The target was an ABC transporter domain-containing protein from Bacteroidales.

Target sequence: MIKMENISYGYNPKLPIFNNISLEIGNGIYGLLGENGVGKTTLMHLFCGLLFPWKGECSIDGMNPAKREPAVLSHYFFLPEEMQMPSESISAFATRHSAFYPHFNHKEFEQNLEELKIDRKQKLSAISYGQQKKAMLAYAFALHTPLLILDEPTNGLDITSRQALKRIISRSIDDDSTLLISTHQAHDFEKLLDHLIILGESEVLLNRSLDEISQRLLFARTDSLPENSIYSEQELPGYFSVLPNEEEEENTPDIELLYKAMLQVPEKIKSMFK

Starting minibinder sequence: MDLKQILKNAERQLKNLEEGYKELQKLMSKNYSKKQAKEDEKKLKKSKEYKELKKVIKKLKKIIDNQ

This is the structural model for those sequences.
Amino acid sequence: MIKMENISYGYNPKLPIFNNISLEIGNGIYGLLGENGVGKTTLMHLFCGLLFPWKGECSIDGMNPAKREPAVLSHYFFLPEEMQMPSESISAFATRHSAFYPHFNHKEFEQNLEELKIDRKQKLSAISYGQQKKAMLAYAFALHTPLLILDEPTNGLDITSRQALKRIISRSIDDDSTLLISTHQAHDFEKLLDHLIILGESEVLLNRSLDEISQRLLFARTDSLPENSIYSEQELPGYFSVLPNEEEEENTPDIELLYKAMLQVPEKIKSMFK
Amino acid sequence: MDLKQILKNAERQLKNLEEGYKELQKLMSKNYSKKQAKEDEKKLKKSKEYKELKKVIKKLKKIIDNQ
């Protein structure tokens, strides 16, 4: 479980990125949504103890990552959106770096490489950005760290590779672990996510399970604009709307529509979870 | 496997812990400083896992030197 308690941080003390924010992340698959520049990478770096808060504390399963102890640093893995890759193969990379991770599974690593169609002998610096990302994903999911953080993991992947990634996620993430996916393309992960975090400027706008979201909100297509609409988009024909789920109807949240609603009418959405 | 090969494997693992650790942190953040890397290395060298591996390496060298 990740806990952030009253975290303040920024580049300039007069212009904080975060001011006294609190956030809890349990086990399961979490989507972290927010516009570019809102602080998603800053938040992830605070979780990783790569940035040090002005005030407040962060813990990962009771350990403070800002202390930079090997026990907490080996407890998670962070795959950033872009990396400057070394001039070695993914197999050589894994041999050198997996020593730090006590649960690395070589068989799963090889299986992941095969499913993502990565040649384990090619140098990481000599292959495309998309192939580098797939190679690193193959490695990351083989580490079996209790916390795995992925920054824009589908950027640069084709449809078949995204399907392979979903299979790897399903196989690799269990009840005792956390996968945090930072993305602005929530559509790629809609059927995979258990929880949704929406980050706004200087605040956490939403942190709810999809079950809670479906219990409180209804996502419906109608011919006319509903009178009880919280947020609507005109479709041709009709409307796609976020409504109160007063009758507790079964429905599947549309994460893109929810995200747009949260940007446009955040206080209305927030009031539904009280 | 003979004792000299076991020692080489242990020394390789120790080197991988020391060098790989810092390289991974640099990959995670472009702003990972040399100062932070030195501090992280000090904490790694105080860890139980690192100290135990160092002890194993010392024992193997002593046994091999007595052959």
């Amino acid at each position: 479980m990740i806990k952030m308690e009253n975290i303040s941080y920024g580049y300039n003390p007069k212009l904080p990125i975060f001011n006294n924010i609190s956030l809890e992340i349990g086990n399961g698959i979490y989507g972290l949504l927010g516009e570019n520049g809102v602080g998603k990478t800053t938040l992830m770096h605070l979780f990783c103890g790569l940035l040090f808060p002005w005030k407040g504390e962060c813990s990962i399963d009771g350990m403070n990552p800002a202390k930079r102890e090997p026990a907490v640093l080996s407890h998670y893995f962070f795959l950033p959106e872009e990396m400057q890759m070394p001039s070695e193969s993914i197999s050589a990379f894994a041999t050198r770096h997996s020593a730090f991770y006590p649960h690395f599974n070589h068989k799963e690593f090889e299986q992941n490489l095969e499913e993502l169609k990565i040649d384990r002998k090619q140098k990481l610096s000599a292959i495309s950005y998309g192939q580098q990302k797939k190679a690193m994903l193959a490695y990351a999911f083989a580490l079996h760290t209790p916390l795995l953080i992925l920054d824009e993991p589908t950027n640069g992947l084709d449809i078949t590779s995204r399907q392979a990634l979903k299979r790897i996620i399903s196989r690799s993430i269990d009840d005792d672990s956390t996968l945090l996916i930072s993305t602005h393309q929530a559509h790629d992960f809609e059927k995979l996510l258990d929880h949704l975090i929406i980050l706004g400027e200087s605040e956490v706008l939403l942190n709810r399970s999809l079950d809670e979201i479906s219990q409180r909100l209804l996502f419906a297509r109608t011919d006319s604009l509903p009178e009880n609409s919280i947020y609507s988009e005109q479709e041709l024909p009709g409307y796609f709307s976020v409504l109160p789920n007063e009758e507790e109807e079964e429905n599947t949240p549309d994460i893109e529509l929810l995200y747009k609603a949260m940007l446009q009418v955040p206080e209305k959405i927030k009031s539904m979870f009280k | 496997m003979d004792l000299k090969q076991i020692l080489k494997n242990a020394e390789r693992q120790l080197k991988n812990l020391e060098e790989g650790y810092k390289e991974l942190q640099k990959l995670m953040s472009k702003n990972y400083s040399k100062k932070q890397a030195k501090e992280d290395e000090k904490k790694l060298k105080k860890s139980k896992e690192y100290k135990e591996l160092k002890k194993v390496i010392k024992k193997l060298k002593k046994i091999i030197d007595n052959q």

Every structure and binding outcome here was computed, and none was measured.

## Mutant 1: L24F/L27F/K43E

Per the model, L24F/L27F/K43E probably impaired recognition of the target severely, and the starting design remained the incumbent. In the binder's first helix, Leu24 had nestled against target Phe77, His97 and Tyr101, and Leu27 against target Phe93. Binder Lys43, in the second helix, had hydrogen-bonded to the backbone of target Lys67.

The mutant could not be placed reliably on the target. The larger rings may have crowded an already aromatic surface, and glutamate cannot donate lysine's hydrogen bond, but no single mutation could be blamed.

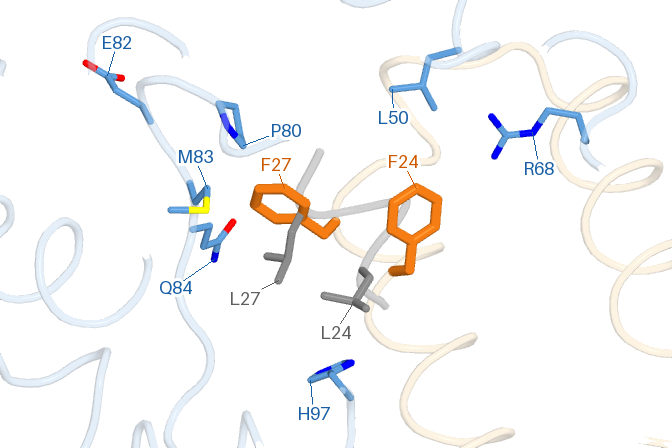
L24F/L27F overlaid on the incumbent's pose near target Met83, Gln84 and His97, with old side chains gray, new ones orange and target residues blue. Only one of the repeated predictions is pictured each time, with dashes for its possible hydrogen bonds; some don't hold up in repeat predictions, and the text doesn't count them.

## Mutant 2: Q25E/Y32E/Q36E

With Q25E/Y32E/Q36E, the modelled complex seemed far more loosely bound, and the mutations were discarded. Binder Gln25, in the first helix, had hydrogen-bonded to target Arg68, which binder Tyr32 (loop) and Gln36 (second helix) had only grazed.

Glutamates near an arginine might look attractive, yet no dependable binding mode emerged. Target Arg68 already had a salt bridge with binder Asp40, so the added acids perhaps concentrated too much negative charge there.

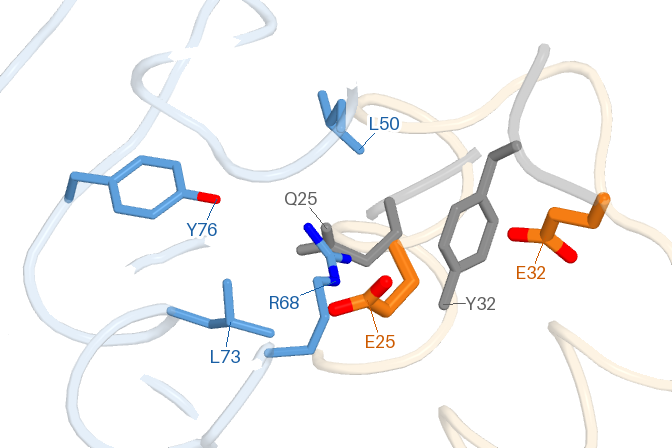
Q25E/Y32E overlaid on the incumbent's pose, with target Leu50, Arg68, Leu73 and Tyr76.

## Mutant 3: E49M

The E49M variant showed improved predicted binding and became the incumbent. Glu49, in the binder's third helix, had made no lasting contact, whereas Met49 lay against target Phe100. Methionine's flexible, nonpolar side chain suits an aromatic ring, and it likely extended the hydrophobic patch that binder Leu17 and Tyr21 already formed there.

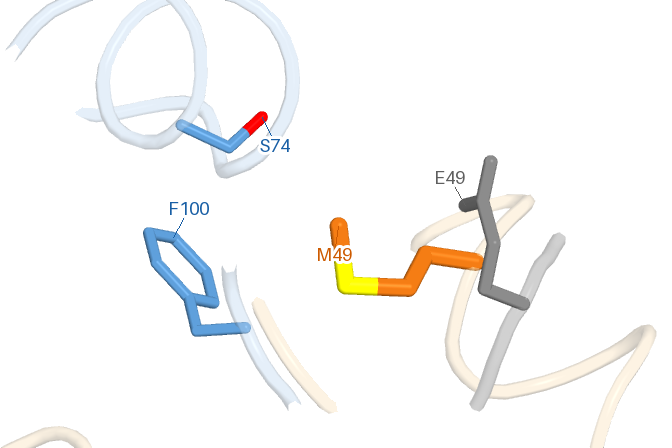
E49M with target Ser74 and Phe100.

## Mutant 4: N16L/E23T/L60I

Computed affinity after N16L/E23T/L60I was greatly reduced, so the incumbent stood. In the binder's first helix, Asn16 had hydrogen-bonded to the backbone of target Thr95 and leaned on Arg96; Leu16 hardly reached either. Binder Thr23 touched target His97 but lacked the salt bridge from Glu23 to target Arg96. Binder Lys43 also lost its packing against target Arg68, while position 60 in the third helix had no stable contact either way.

The missing salt bridge was a plausible cause, though it was not tested alone.

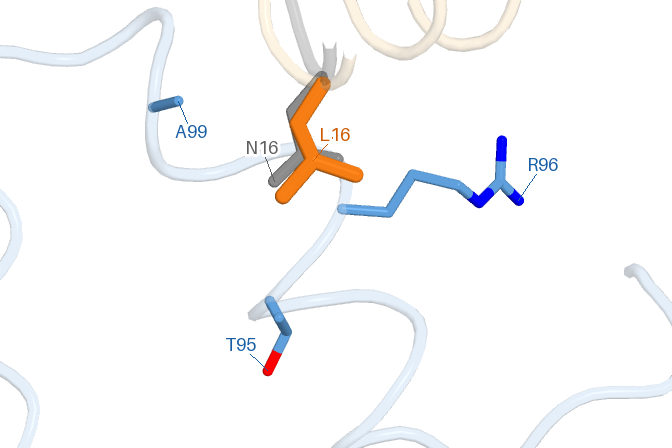
N16L with target Thr95, Arg96 and Ala99.

## Mutant 5: V56T

When V56T was applied, predicted binding stayed roughly flat, and the mutation was not kept. Neither valine nor the similarly shaped but polar threonine engaged the target from this third-helix position. Binder Tyr21 lost contact with target Leu73, apparently at little cost.

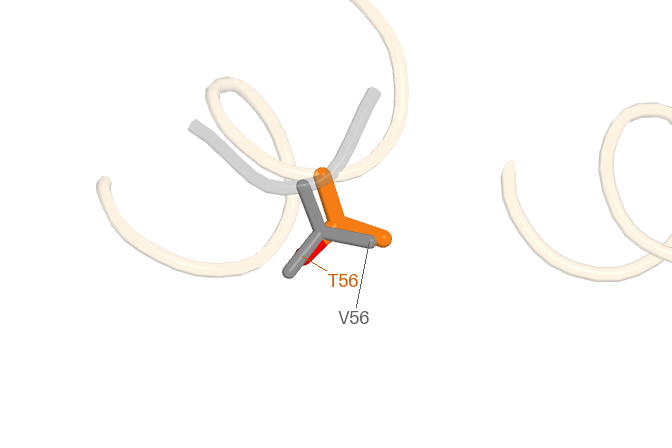
V56T, with no target residue near enough to draw.

## Mutant 6: Q13K

With Q13K, the modelled association seemed to improve, and the mutation joined E49M in the incumbent. Gln13, in the binder's first helix, had only brushed target Ala99, whereas Lys13 packed against it, perhaps through the long hydrocarbon stretch of its side chain. Binder Leu24 also gained contact with target Phe100, while binder Tyr21 lost target Leu73, so part of the benefit may have been indirect.

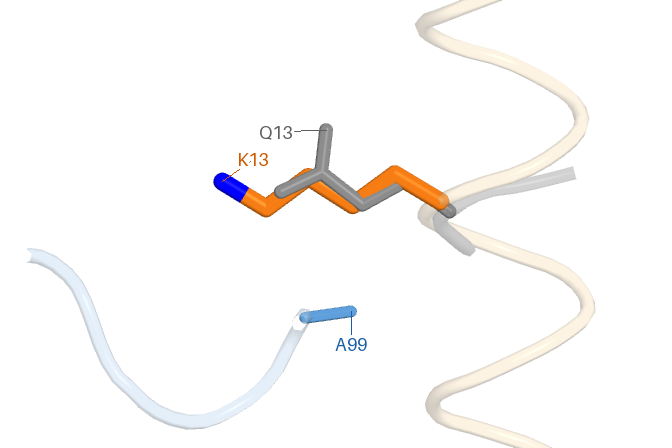
Q13K with target Ala99.

## Mutant 7: I6Q/N16D/Y21L

Per the model, I6Q/N16D/Y21L probably enhanced recognition, and all three first-helix mutations were carried forward. Binder Asp16 gave up the hydrogen bond to target Thr95 but still rested against Arg96, where a negative charge could be favorable, although no salt bridge appeared. Binder Leu21 preserved the tyrosine's contact with target Phe100 using a smaller nonpolar side chain. Position 6 remained outside the interface.

Elsewhere, binder Met28 gained a backbone hydrogen bond to target His45, and binder Leu24 lost target Phe100. The credit could not be assigned to any one mutation.

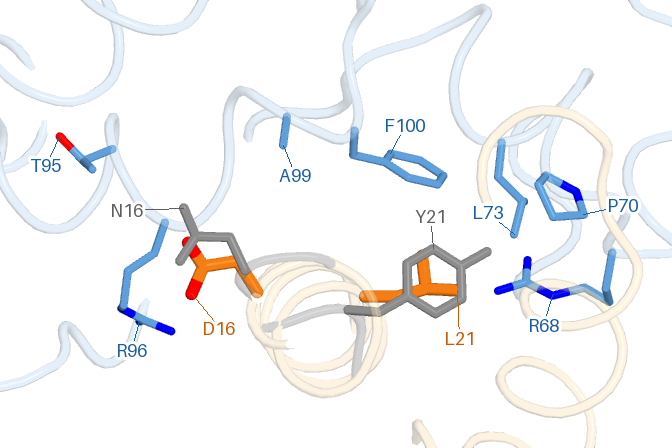
N16D/Y21L with target residues including Leu73, Thr95, Arg96 and Phe100.

## Mutant 8: S29D/K30P/K55A

With S29D/K30P/K55A, the predicted complex seemed about as tightly bound, and the incumbent was retained. In the binder's loop, Asp29 kept serine's contact with target Leu50 and added His45, while Pro30 lost lysine's glancing contact with target Glu82. Third-helix position 55 had no regular partner before or after. Binder Leu27 also reached target Met83, but the added contacts brought no evident gain.

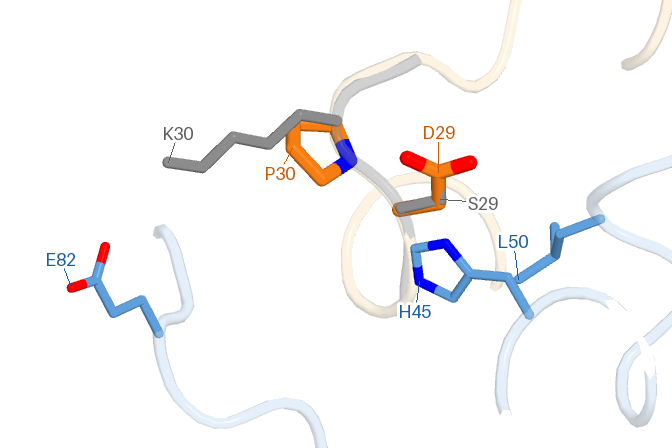
S29D/K30P with target His45, Leu50 and Glu82.

## Mutant 9: I63E

The I63E variant showed essentially unchanged computed binding and was set aside. Neither residue at this third-helix position contacted the target consistently, which probably explained why replacing a hydrophobic side chain with a charged one mattered so little.

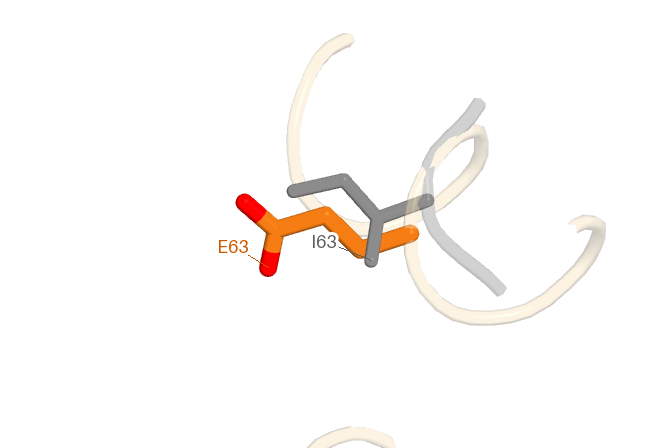
I63E, with no target residue near enough to draw.

## Mutant 10: D40I

Predicted affinity after D40I was sharply reduced, and the incumbent kept Asp40. This second-helix aspartate had both packed against target Arg68 and formed a salt bridge with it. With isoleucine, the model found no convincing arrangement of the complex.

A branched, nonpolar side chain offers arginine neither charge pairing nor hydrogen bonds. Because the mutation came alone, it pointed directly to Asp40 as a likely anchor.

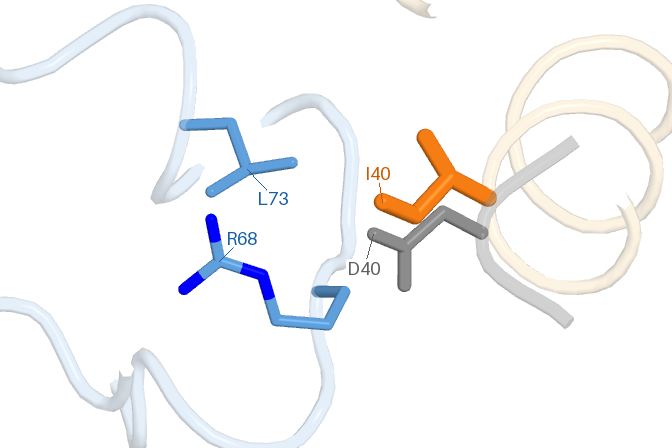
D40I with target Arg68 and Leu73.

## Mutant 11: E41Q

When E41Q was applied, expected binding stayed about level, leaving the incumbent in place. Unlike its second-helix neighbor Asp40, binder Glu41 had no persistent target partner, and neither did Gln41, so this charge seemed dispensable. Binder Leu27 again picked up target Met83 without clear benefit.

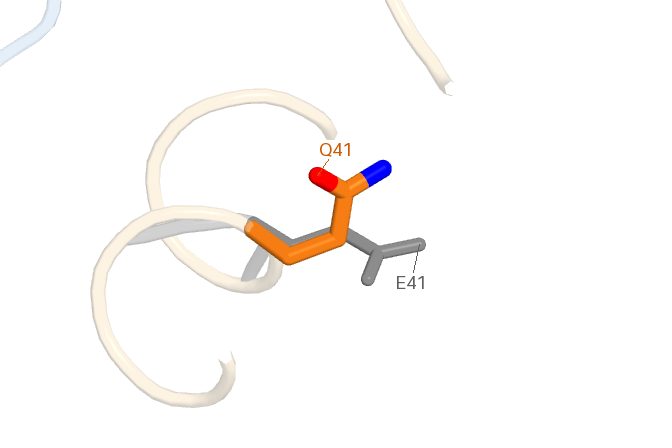
E41Q, with no target residue near enough to draw.

## Mutant 12: G20L/E23W/S47V

With G20L/E23W/S47V, the modelled association seemed to deteriorate badly, and the incumbent stayed. In the binder's first helix, Gly20 had skimmed target His97, while Glu23 had lain against His97 and paired with target Arg96. Binder Ser47, in a loop, had rested on target Pro70.

The mutant's placement was too uncertain to show new contacts. Leucine and tryptophan may have been too bulky beside target His97, and tryptophan, like threonine earlier, removed the charge at binder position 23. These effects could not be separated from each other or from S47V.

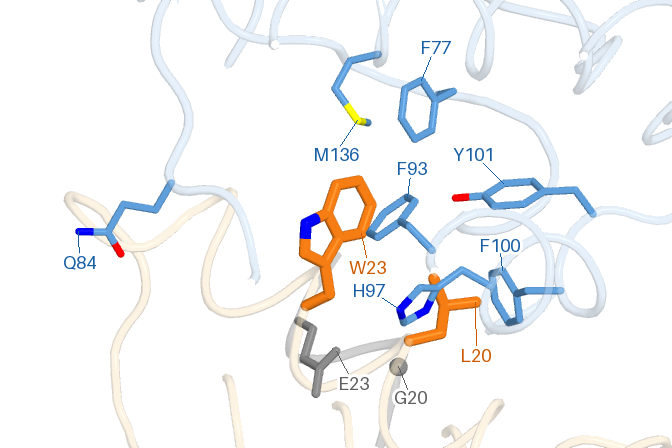
G20L/E23W overlaid on the incumbent's pose, with target residues including Phe93, His97, Phe100 and Tyr101.

## Mutant 13: K30P

Per the model, K30P alone probably left recognition intact, and it was not adopted. The binder again lost its faint contact with target Glu82, suggesting that this contact contributed little and that the loop tolerated proline's rigid backbone.

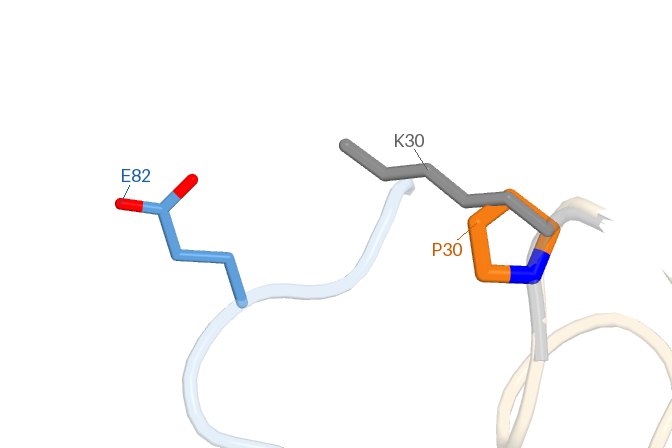
K30P with target Glu82.

## Mutant 14: R12Q

With R12Q, the computed complex seemed about as tightly bound, so the incumbent was unchanged. Arg12, in the binder's first helix, had only just reached target Thr95, and the shorter glutamine made no regular contact. The position appeared peripheral.

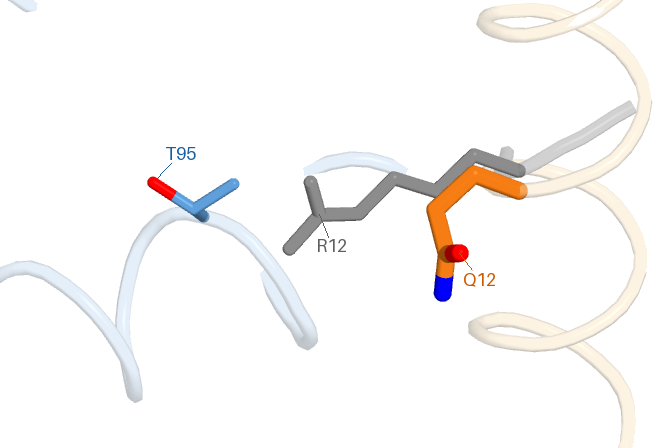
R12Q with target Thr95.

## What the predictions favored

The best design combined I6Q/Q13K/N16D/Y21L/E49M. It had a confidently modelled interface and was predicted to bind far better than the starting design.

Final sequence: MDLKQQLKNAERKLKDLEEGLKELQKLMSKNYSKKQAKEDEKKLKKSKMYKELKKVIKKLKKIIDNQ

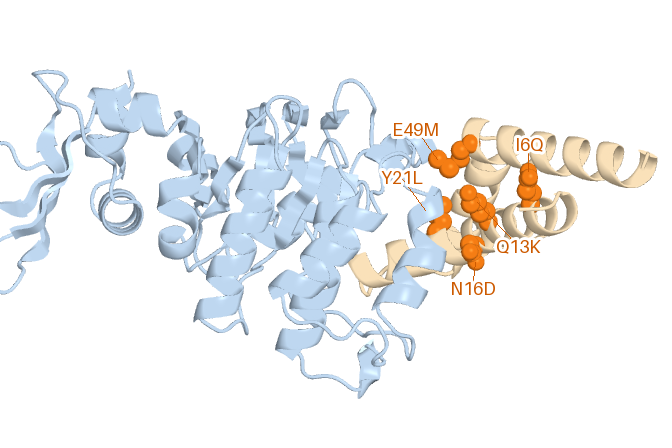
The whole final complex, with the target pale blue, the binder pale orange and side chains that differ from the start as orange spheres.

The predictions favored nonpolar binder side chains against the target's aromatic surface: Leu17, Leu21 and Met49 on target Phe100, Leu24 on target His97 and Tyr101, Leu27 on target Phe93, and Met28 on target Phe77 and Phe78. Binder Lys13 added packing at target Ala99, and binder Leu44 and Ser47 covered target Pro70.

They also favored well-placed polar partners for two target arginines: binder Asp40 and Gln25 for Arg68, and binder Glu23, with Asp16 alongside, for Arg96. Binder Lys43 supplied a hydrogen bond to the backbone of target Lys67.

The clearest change to avoid was replacing binder Asp40 with a nonpolar residue. Combined mutants also cautioned against extra bulk at binder positions 20, 23, 24 and 27, losing the acid at 23, and crowding further acids around target Arg68. Mutations outside the interface, when made alone, generally changed predicted binding little unless the new side chain reached the target.